# A minibinder for a helical face of a GDSL lipase

Greasy side chains surrounded by charged ones set a binder a double problem: it has to cover the hydrocarbon without stranding a charge away from water. The site on this GDSL family lipase from Bacillota was such a surface, with leucines and isoleucines lying on helices among glutamates, lysines and an arginine. The starting minibinder, 82 residues long, faced it mainly with four strands.

Target sequence: MKKPPKIVCLGDSLTYGYPFGPAFSWVNYVAQETGLTMVNAGVNGNTVEDMEKRFTTDVIPHHPDFVVILGGANDAFCSEISIAQTLHHLELIINCAIENQIKPILGLVPLVDEPRVKPKLATLNSSYREIAKLRKIPLLDFETPFLDPSTGNLKTELYLDRVHPNEEGYRVMGKVAVDFFKTFFSRGCQDRSSSGQ

Starting binder: MKRLNFALVHNVETGEILVVEGDNPNEEFAKIAKEKIKEFIKELGSDTEEIVEEVDNFDFKLGSELEVEDIIIVVNSPEVED

Folding the sequences together gives this model.
Amino acid sequence: MKKPPKIVCLGDSLTYGYPFGPAFSWVNYVAQETGLTMVNAGVNGNTVEDMEKRFTTDVIPHHPDFVVILGGANDAFCSEISIAQTLHHLELIINCAIENQIKPILGLVPLVDEPRVKPKLATLNSSYREIAKLRKIPLLDFETPFLDPSTGNLKTELYLDRVHPNEEGYRVMGKVAVDFFKTFFSRGCQDRSSSGQ
Amino acid sequence: MKRLNFALVHNVETGEILVVEGDNPNEEFAKIAKEKIKEFIKELGSDTEEIVEEVDNFDFKLGSELEVEDIIIVVNSPEVED
């Protein structure tokens, strides 16, 4: 039997699927649509430092092939947390994944409808794009789908409140992630590795 | 393993981004980054003297960031494979 890849999704409320719960998370949507083995390791309210501190307990024991790292929104809401501090903990997560033979995938965070926070989160996402480029880490873009390409404004119809996706917003994330994984594994799975084929 | 430096400059009012990259030692990178960032800021308009002065005085080292008016600057040095 071919063993599908196992993915742990390390994150905050956006991974958990708040307020609807894991059944409505993009993680569950991917599992249902692709048959991939997905583990939802979202914890409401987590900063990237919080995610880093629980990597050993919540990621490593699953023995995943990949970890999706989706965090930074709560950091951006906290005035005491600099972008540089968030990036420091992100780098620690990436290094820990690589040291444990887990391939990191870096998620970009949907922006928020909070003027004092949105610029900080957008700058954080831009820094994530640069890190992913330099470290050759696959990028899962949840930022762009929430933006109107003609105006650059948030698609507010996808939000429950100023921060969290509504049910349709989570479906949009799910569709984006399905397309990402189908493309990602299609390119990596073109070799004939199975003897039955 | 080596480190590649970057300085990311984000004009949060316009959405414009400049990225300066280099594998130079910190002191040389800081000089290159400062000049490119000051040029980027001067192109935003004629009323940028205070921002340019803050950039000129900024210590471009790993883990630094500067926020002045509508400009955010982040400096990072990720580890990459040789």

All structures and outcomes here are unverified predictions from a structural model, not measurements. Each design made replacements in the binder and was compared with the template, the best design up to that point.

## The face of the strands

Under Glu21Arg, Ile72Asn and Val74Tyr, predicted affinity fell sharply, and the model could not place the binder reliably. In the template, Glu21 formed a salt bridge with the target's Lys133, while Ile72 and Val74 rested on the target's Thr123 and Ile83. Charge reversal, lost hydrocarbon or added bulk could each have been responsible.

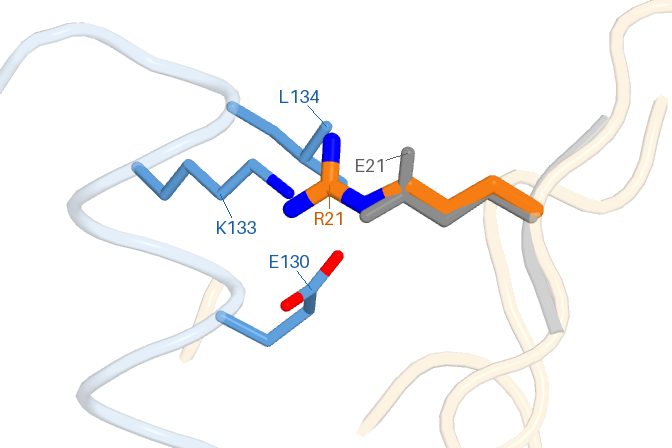
Glu21Arg laid onto the template's pose near target Glu130, Lys133 and Leu134, with the old side chain gray, the new one orange and target residues blue. Throughout, dashed lines are the polar contacts of just the one model drawn; only those that persist from model to model count as bonds in the text.

The second design combined Leu4Pro, Phe6Trp and Val19Glu, and its consequence for modelled complex formation was a large loss. No convincing pose remained. Leu4, Phe6 and Val19 had together covered the target's Glu130, Ile131 and Leu134. Proline interrupts a strand's hydrogen bonding, tryptophan needs more room, and a glutamate at 19 would face Glu130, so all three were suspects.

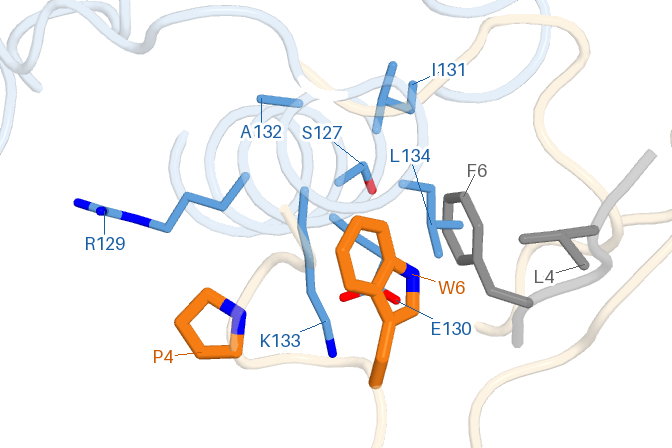
Phe6Trp and Leu4Pro laid onto the template's pose beside target Glu130, Ile131 and Leu134.

Swapped into the template, Leu8Met, Glu65Arg and Asn76Tyr severely impaired predicted binding, leaving the pose uncertain. Leu8 had touched the target's Ser126, and Asn76 its Leu87. Glu65 had hydrogen-bonded to the backbone of target Ile83 and Ala84, where a helix begins. Exposed amides there generally suit an acceptor, which arginine's side chain is not, though its effect was not isolated.

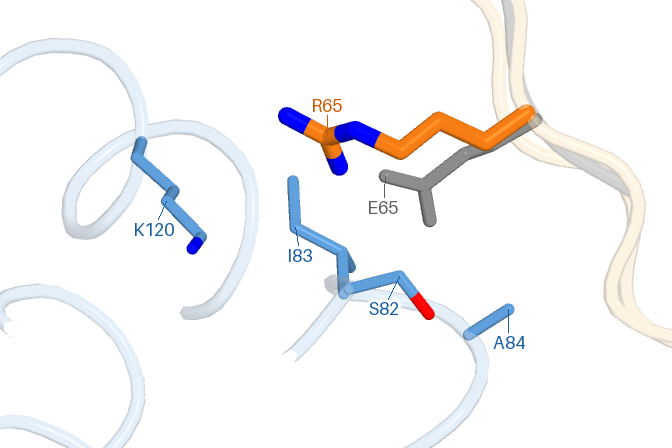
Glu65Arg laid onto the template's pose near target Ser82, Ile83 and Ala84.

With Phe6Thr alone, computed affinity dropped steeply, and no dependable pose emerged. The ring, on the first strand, had lain against the target's Glu130, Ile131 and Leu134. Threonine was probably too short and polar to cover them.

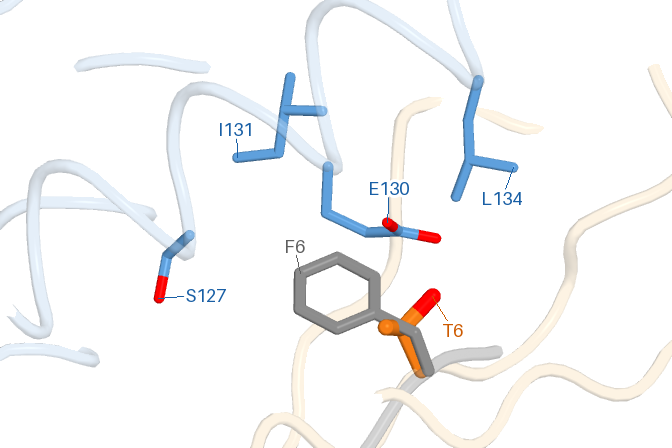
Phe6Thr laid onto the template's pose beside target Ser127, Glu130, Ile131 and Leu134.

Ile17Leu made no real difference to predicted complex formation. Isoleucine on the second strand had only grazed the target's Ser126; leucine settled against it, and binder Leu8 reached target Ser127. Extra packing on these small polar residues apparently bought little, and the template was kept.

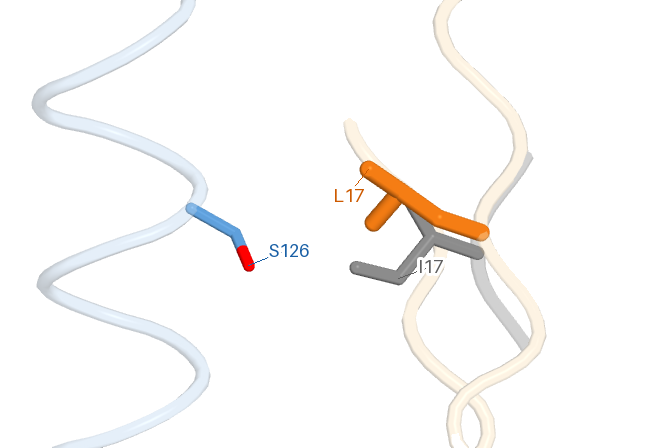
Ile17Leu beside target Ser126.

Introducing Ile17Arg, Ile72Thr and Pro78Asp greatly weakened modelled binding, with no trustworthy placement. The old side chains had skimmed the target's Ser126 and leaned on its Thr123 and Arg135, respectively. All three became more polar, so the blame could not be assigned.

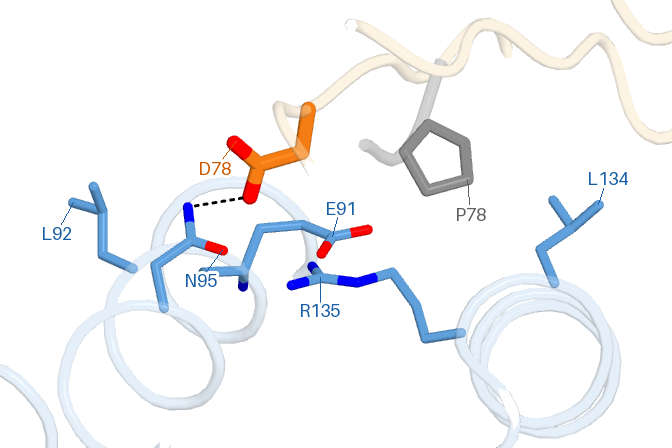
Pro78Asp near target Glu91, Leu134 and Arg135.

Under Phe6His, expected affinity went far down. Histidine kept the contact with target Glu130 but missed Ile131 and Leu134. Binder Leu8 and Val74 gained contacts, but Leu4 and Pro78 lost theirs, and the Glu21 salt bridge broke. Taken with the threonine result, this suggested that position 6 needed hydrophobic bulk as well as any ring shape.

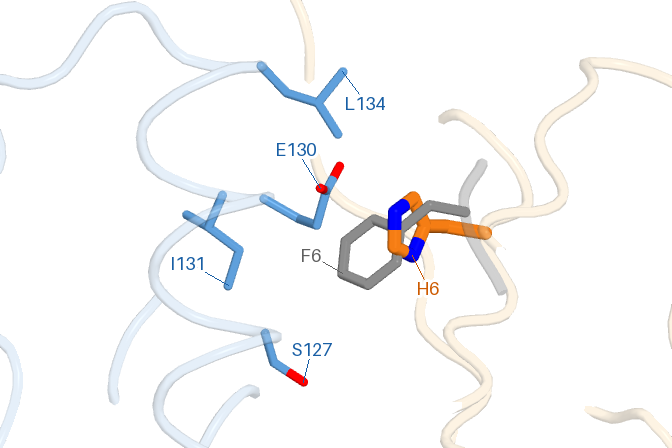
Phe6His beside target Ser127, Glu130, Ile131 and Leu134.

## The fourth strand and the charged rim

Glu35Lys with Glu79Leu brought a gain in predicted complex formation, and this design became the template. Position 35, on the binder's helix, made no lasting contact in either form. The backbone at 79 kept its hydrogen bond to target Arg135 and added one to Glu91. Removing a carboxylate near Glu91 may have let the strand settle, although the two replacements were not separated.

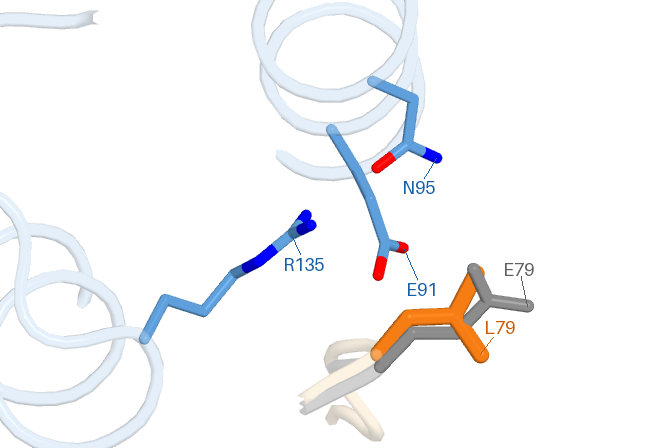
Glu79Leu near target Glu91, Asn95 and Arg135.

Placed in this template, Leu8Phe, Glu16Asn and Glu65Asp badly impaired computed binding, and the pose became indeterminate. Glu16 had no stable partner. Phenylalanine might have crowded the target's Ser126, or the shorter aspartate might have fallen short of the backbone of target Ile83 and Ala84.

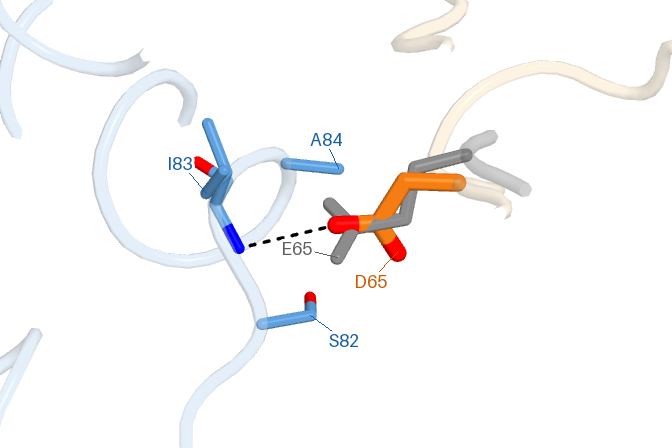
Glu65Asp near target Ser82, Ile83 and Ala84.

With Leu4Arg, predicted affinity went up, and the replacement was carried forward. Both side chains lay against the target's Leu134, as arginine's long aliphatic stem allows. The contacts did not explain the improvement.

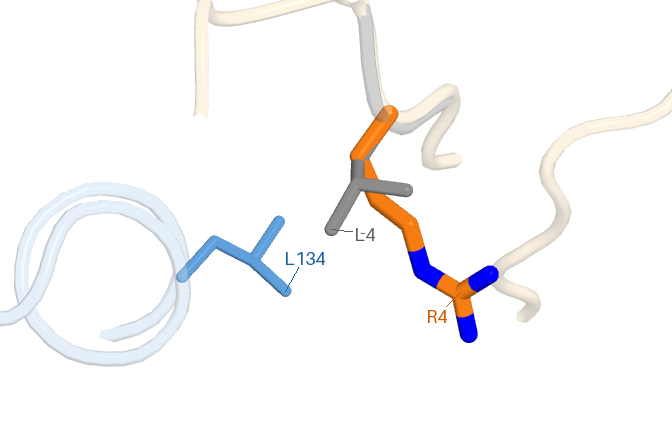
Leu4Arg against target Leu134.

For Glu21Asp, the modelled consequence was a loss of binding. Aspartate stayed near the like charge of target Glu130 but no longer paired with Lys133. Shortening the side chain seemed to keep the repulsion while giving up its compensation.

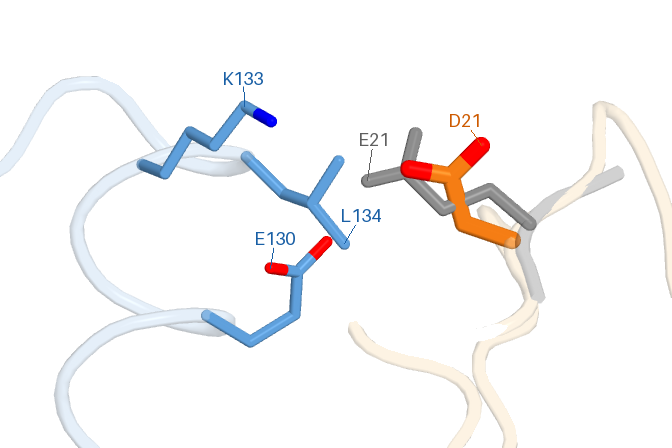
Glu21Asp near target Glu130, Lys133 and Leu134.

Swapping in Pro78Leu impaired predicted binding. Proline had sat against the target's Leu134 and Arg135, and leucine touched Ile131 as well, so the contacts offered no reason for the decline. Losing proline's backbone rigidity was one possibility.

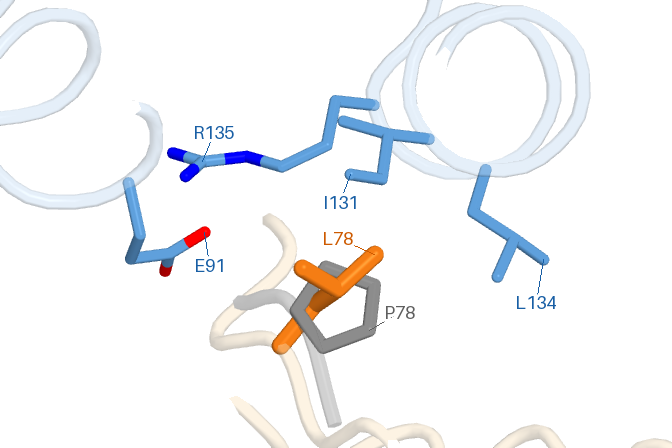
Pro78Leu near target Glu91, Ile131, Leu134 and Arg135.

Under Glu39Lys, Asn76Phe and Pro78Leu together, computed affinity rose, giving a new template. Phe76 spanned the target's Leu87 and Ile131, where asparagine had reached only Leu87, and Leu78 lay against Glu91, Ile131, Leu134 and Arg135. Position 39 stayed clear of the target.

The first strand's contacts shifted too. Arg3 gained a salt bridge to target Glu91, His10 a hydrogen bond to Ser126 and Leu8 a contact with Ser127, while Arg4 left Leu134 and Phe6 left Glu130 and Ile131. Since Leu78 alone had been unfavorable, the gain needed at least one companion replacement. Phe76, completing a hydrophobic patch, was the likelier candidate.

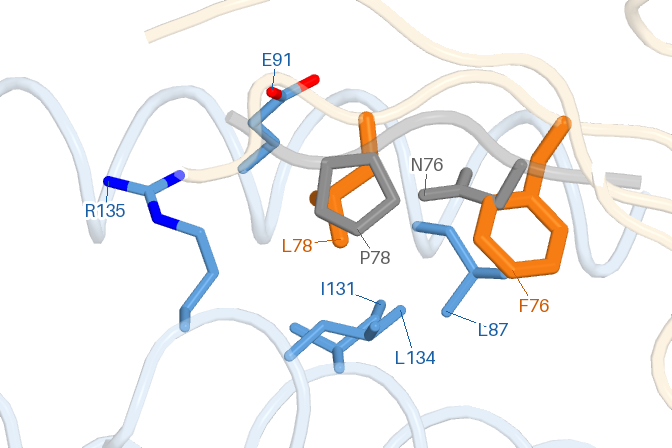
Pro78Leu and Asn76Phe beside target Leu87, Glu91, Ile131, Leu134 and Arg135.

Val12Ile, Glu65Arg and Leu78Asp produced a large loss in predicted complex formation, with no credible pose. Val12 had rested on the target's Pro119. Arginine again removed the acceptor for the backbone of target Ile83, and aspartate would put a charge beside Glu91 and the nonpolar Ile131 and Leu134. Either could plausibly have unseated the binder.

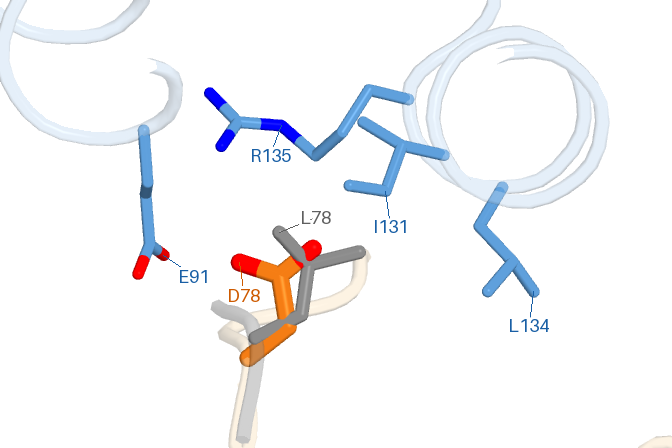
Leu78Asp laid onto the template's pose near target Glu91, Ile131, Leu134 and Arg135.

## The loops and margins

Introduced together, Val19His, Phe76Ser and Glu81Val strongly impaired modelled binding. His19 still lay on target Glu130, and Val81 traded a salt bridge with target Lys136 for packing on Arg135 and Lys136. Ser76 scarcely reached Leu87 and lost Ile131, while binder Phe6 came off Leu134. Uncovering the target's hydrophobic patch was the most plausible cause, though not an isolated one.

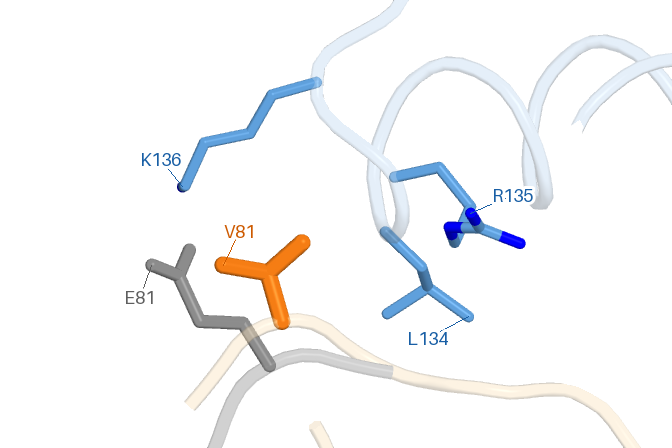
Glu81Val near target Leu134, Arg135 and Lys136.

Under Ile17Val, Glu65Gln and Glu81Lys, predicted affinity held about steady, and the template stayed. Val17 brushed target Ser126 as isoleucine had, and Lys81 gave up the bridge to Lys136. Gln65 preserved the hydrogen bond to the backbone of target Ile83, suggesting that reach and an accepting oxygen mattered more than charge.

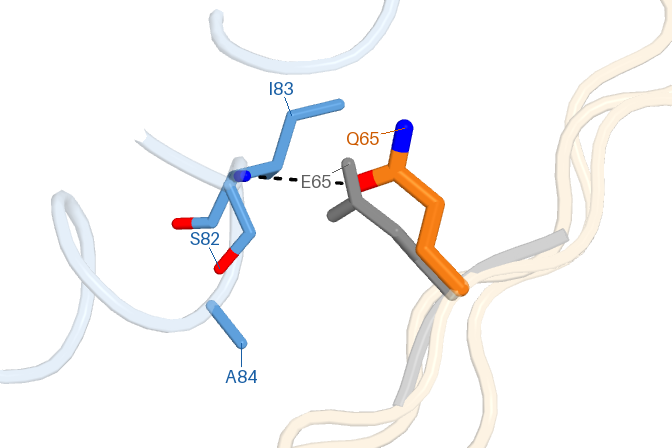
Glu65Gln near target Ser82, Ile83 and Ala84.

Ala33Ser with Asp59Glu made essentially no difference to computed complex formation and was not kept. Neither position, one helical and one in a loop, engaged the target. Binder Glu81 lost its bridge to target Lys136, another sign that this pairing was dispensable.

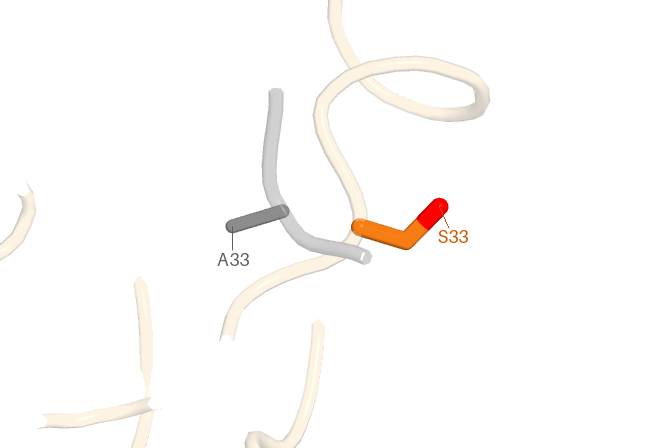
Ala33Ser, with no target residue close enough to be drawn.

Swapped into the template, Arg3His weakened predicted binding. Arginine had formed a salt bridge with the target's Glu91, which histidine hardly reached. The position probably needed length and a dependable positive charge.

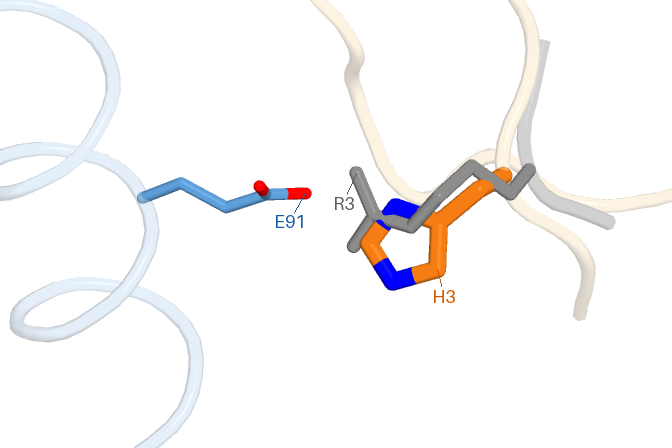
Arg3His beside target Glu91.

## The interface as a whole

The best design was the thirteenth, carrying Leu4Arg, Glu35Lys, Glu39Lys, Asn76Phe, Pro78Leu and Glu79Leu. It was predicted to bind far better than the starting design, with a confidently modelled interface.

Final binder: MKRRNFALVHNVETGEILVVEGDNPNEEFAKIAKKKIKKFIKELGSDTEEIVEEVDNFDFKLGSELEVEDIIIVVFSLLVED

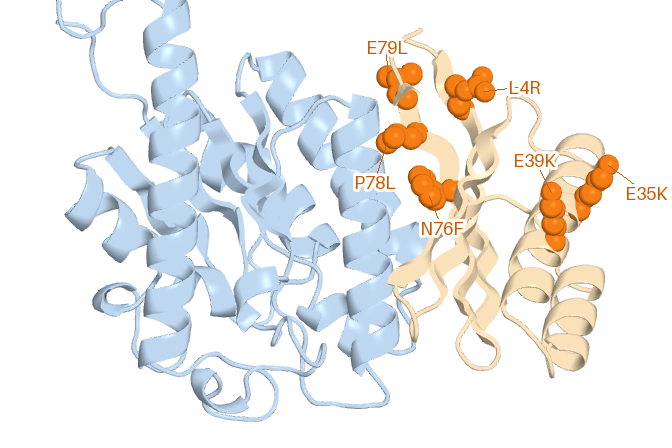
The whole final complex, with the target pale blue, the binder pale orange and side chains that differ from the start as orange spheres.

The predictions favored hydrophobic cover for the target's Leu87, Ile131 and Leu134: phenylalanine at binder positions 6 and 76, with leucine at 78 only in the combination that included Phe76. Around that patch, they favored a long cation at 3 for target Glu91, glutamate over aspartate at 21, and a long hydrogen-bond acceptor at 65 for the backbone of target Ile83. The binder's backbone at 79 bonded to target Glu91 and Arg135, His10 bonded to Thr123 and Ser126, and Val12, Ile72 and Val74 supplied further packing, though none of these was tested alone.

The clearest thing to avoid was a smaller, polar residue at 6. Serine at 76, aspartate at 78, arginine or aspartate at 65 and polar residues at 72 also accompanied large predicted losses, but only alongside other replacements. Conservative changes at 17 and loss of the salt bridge at 81 appeared to be tolerated.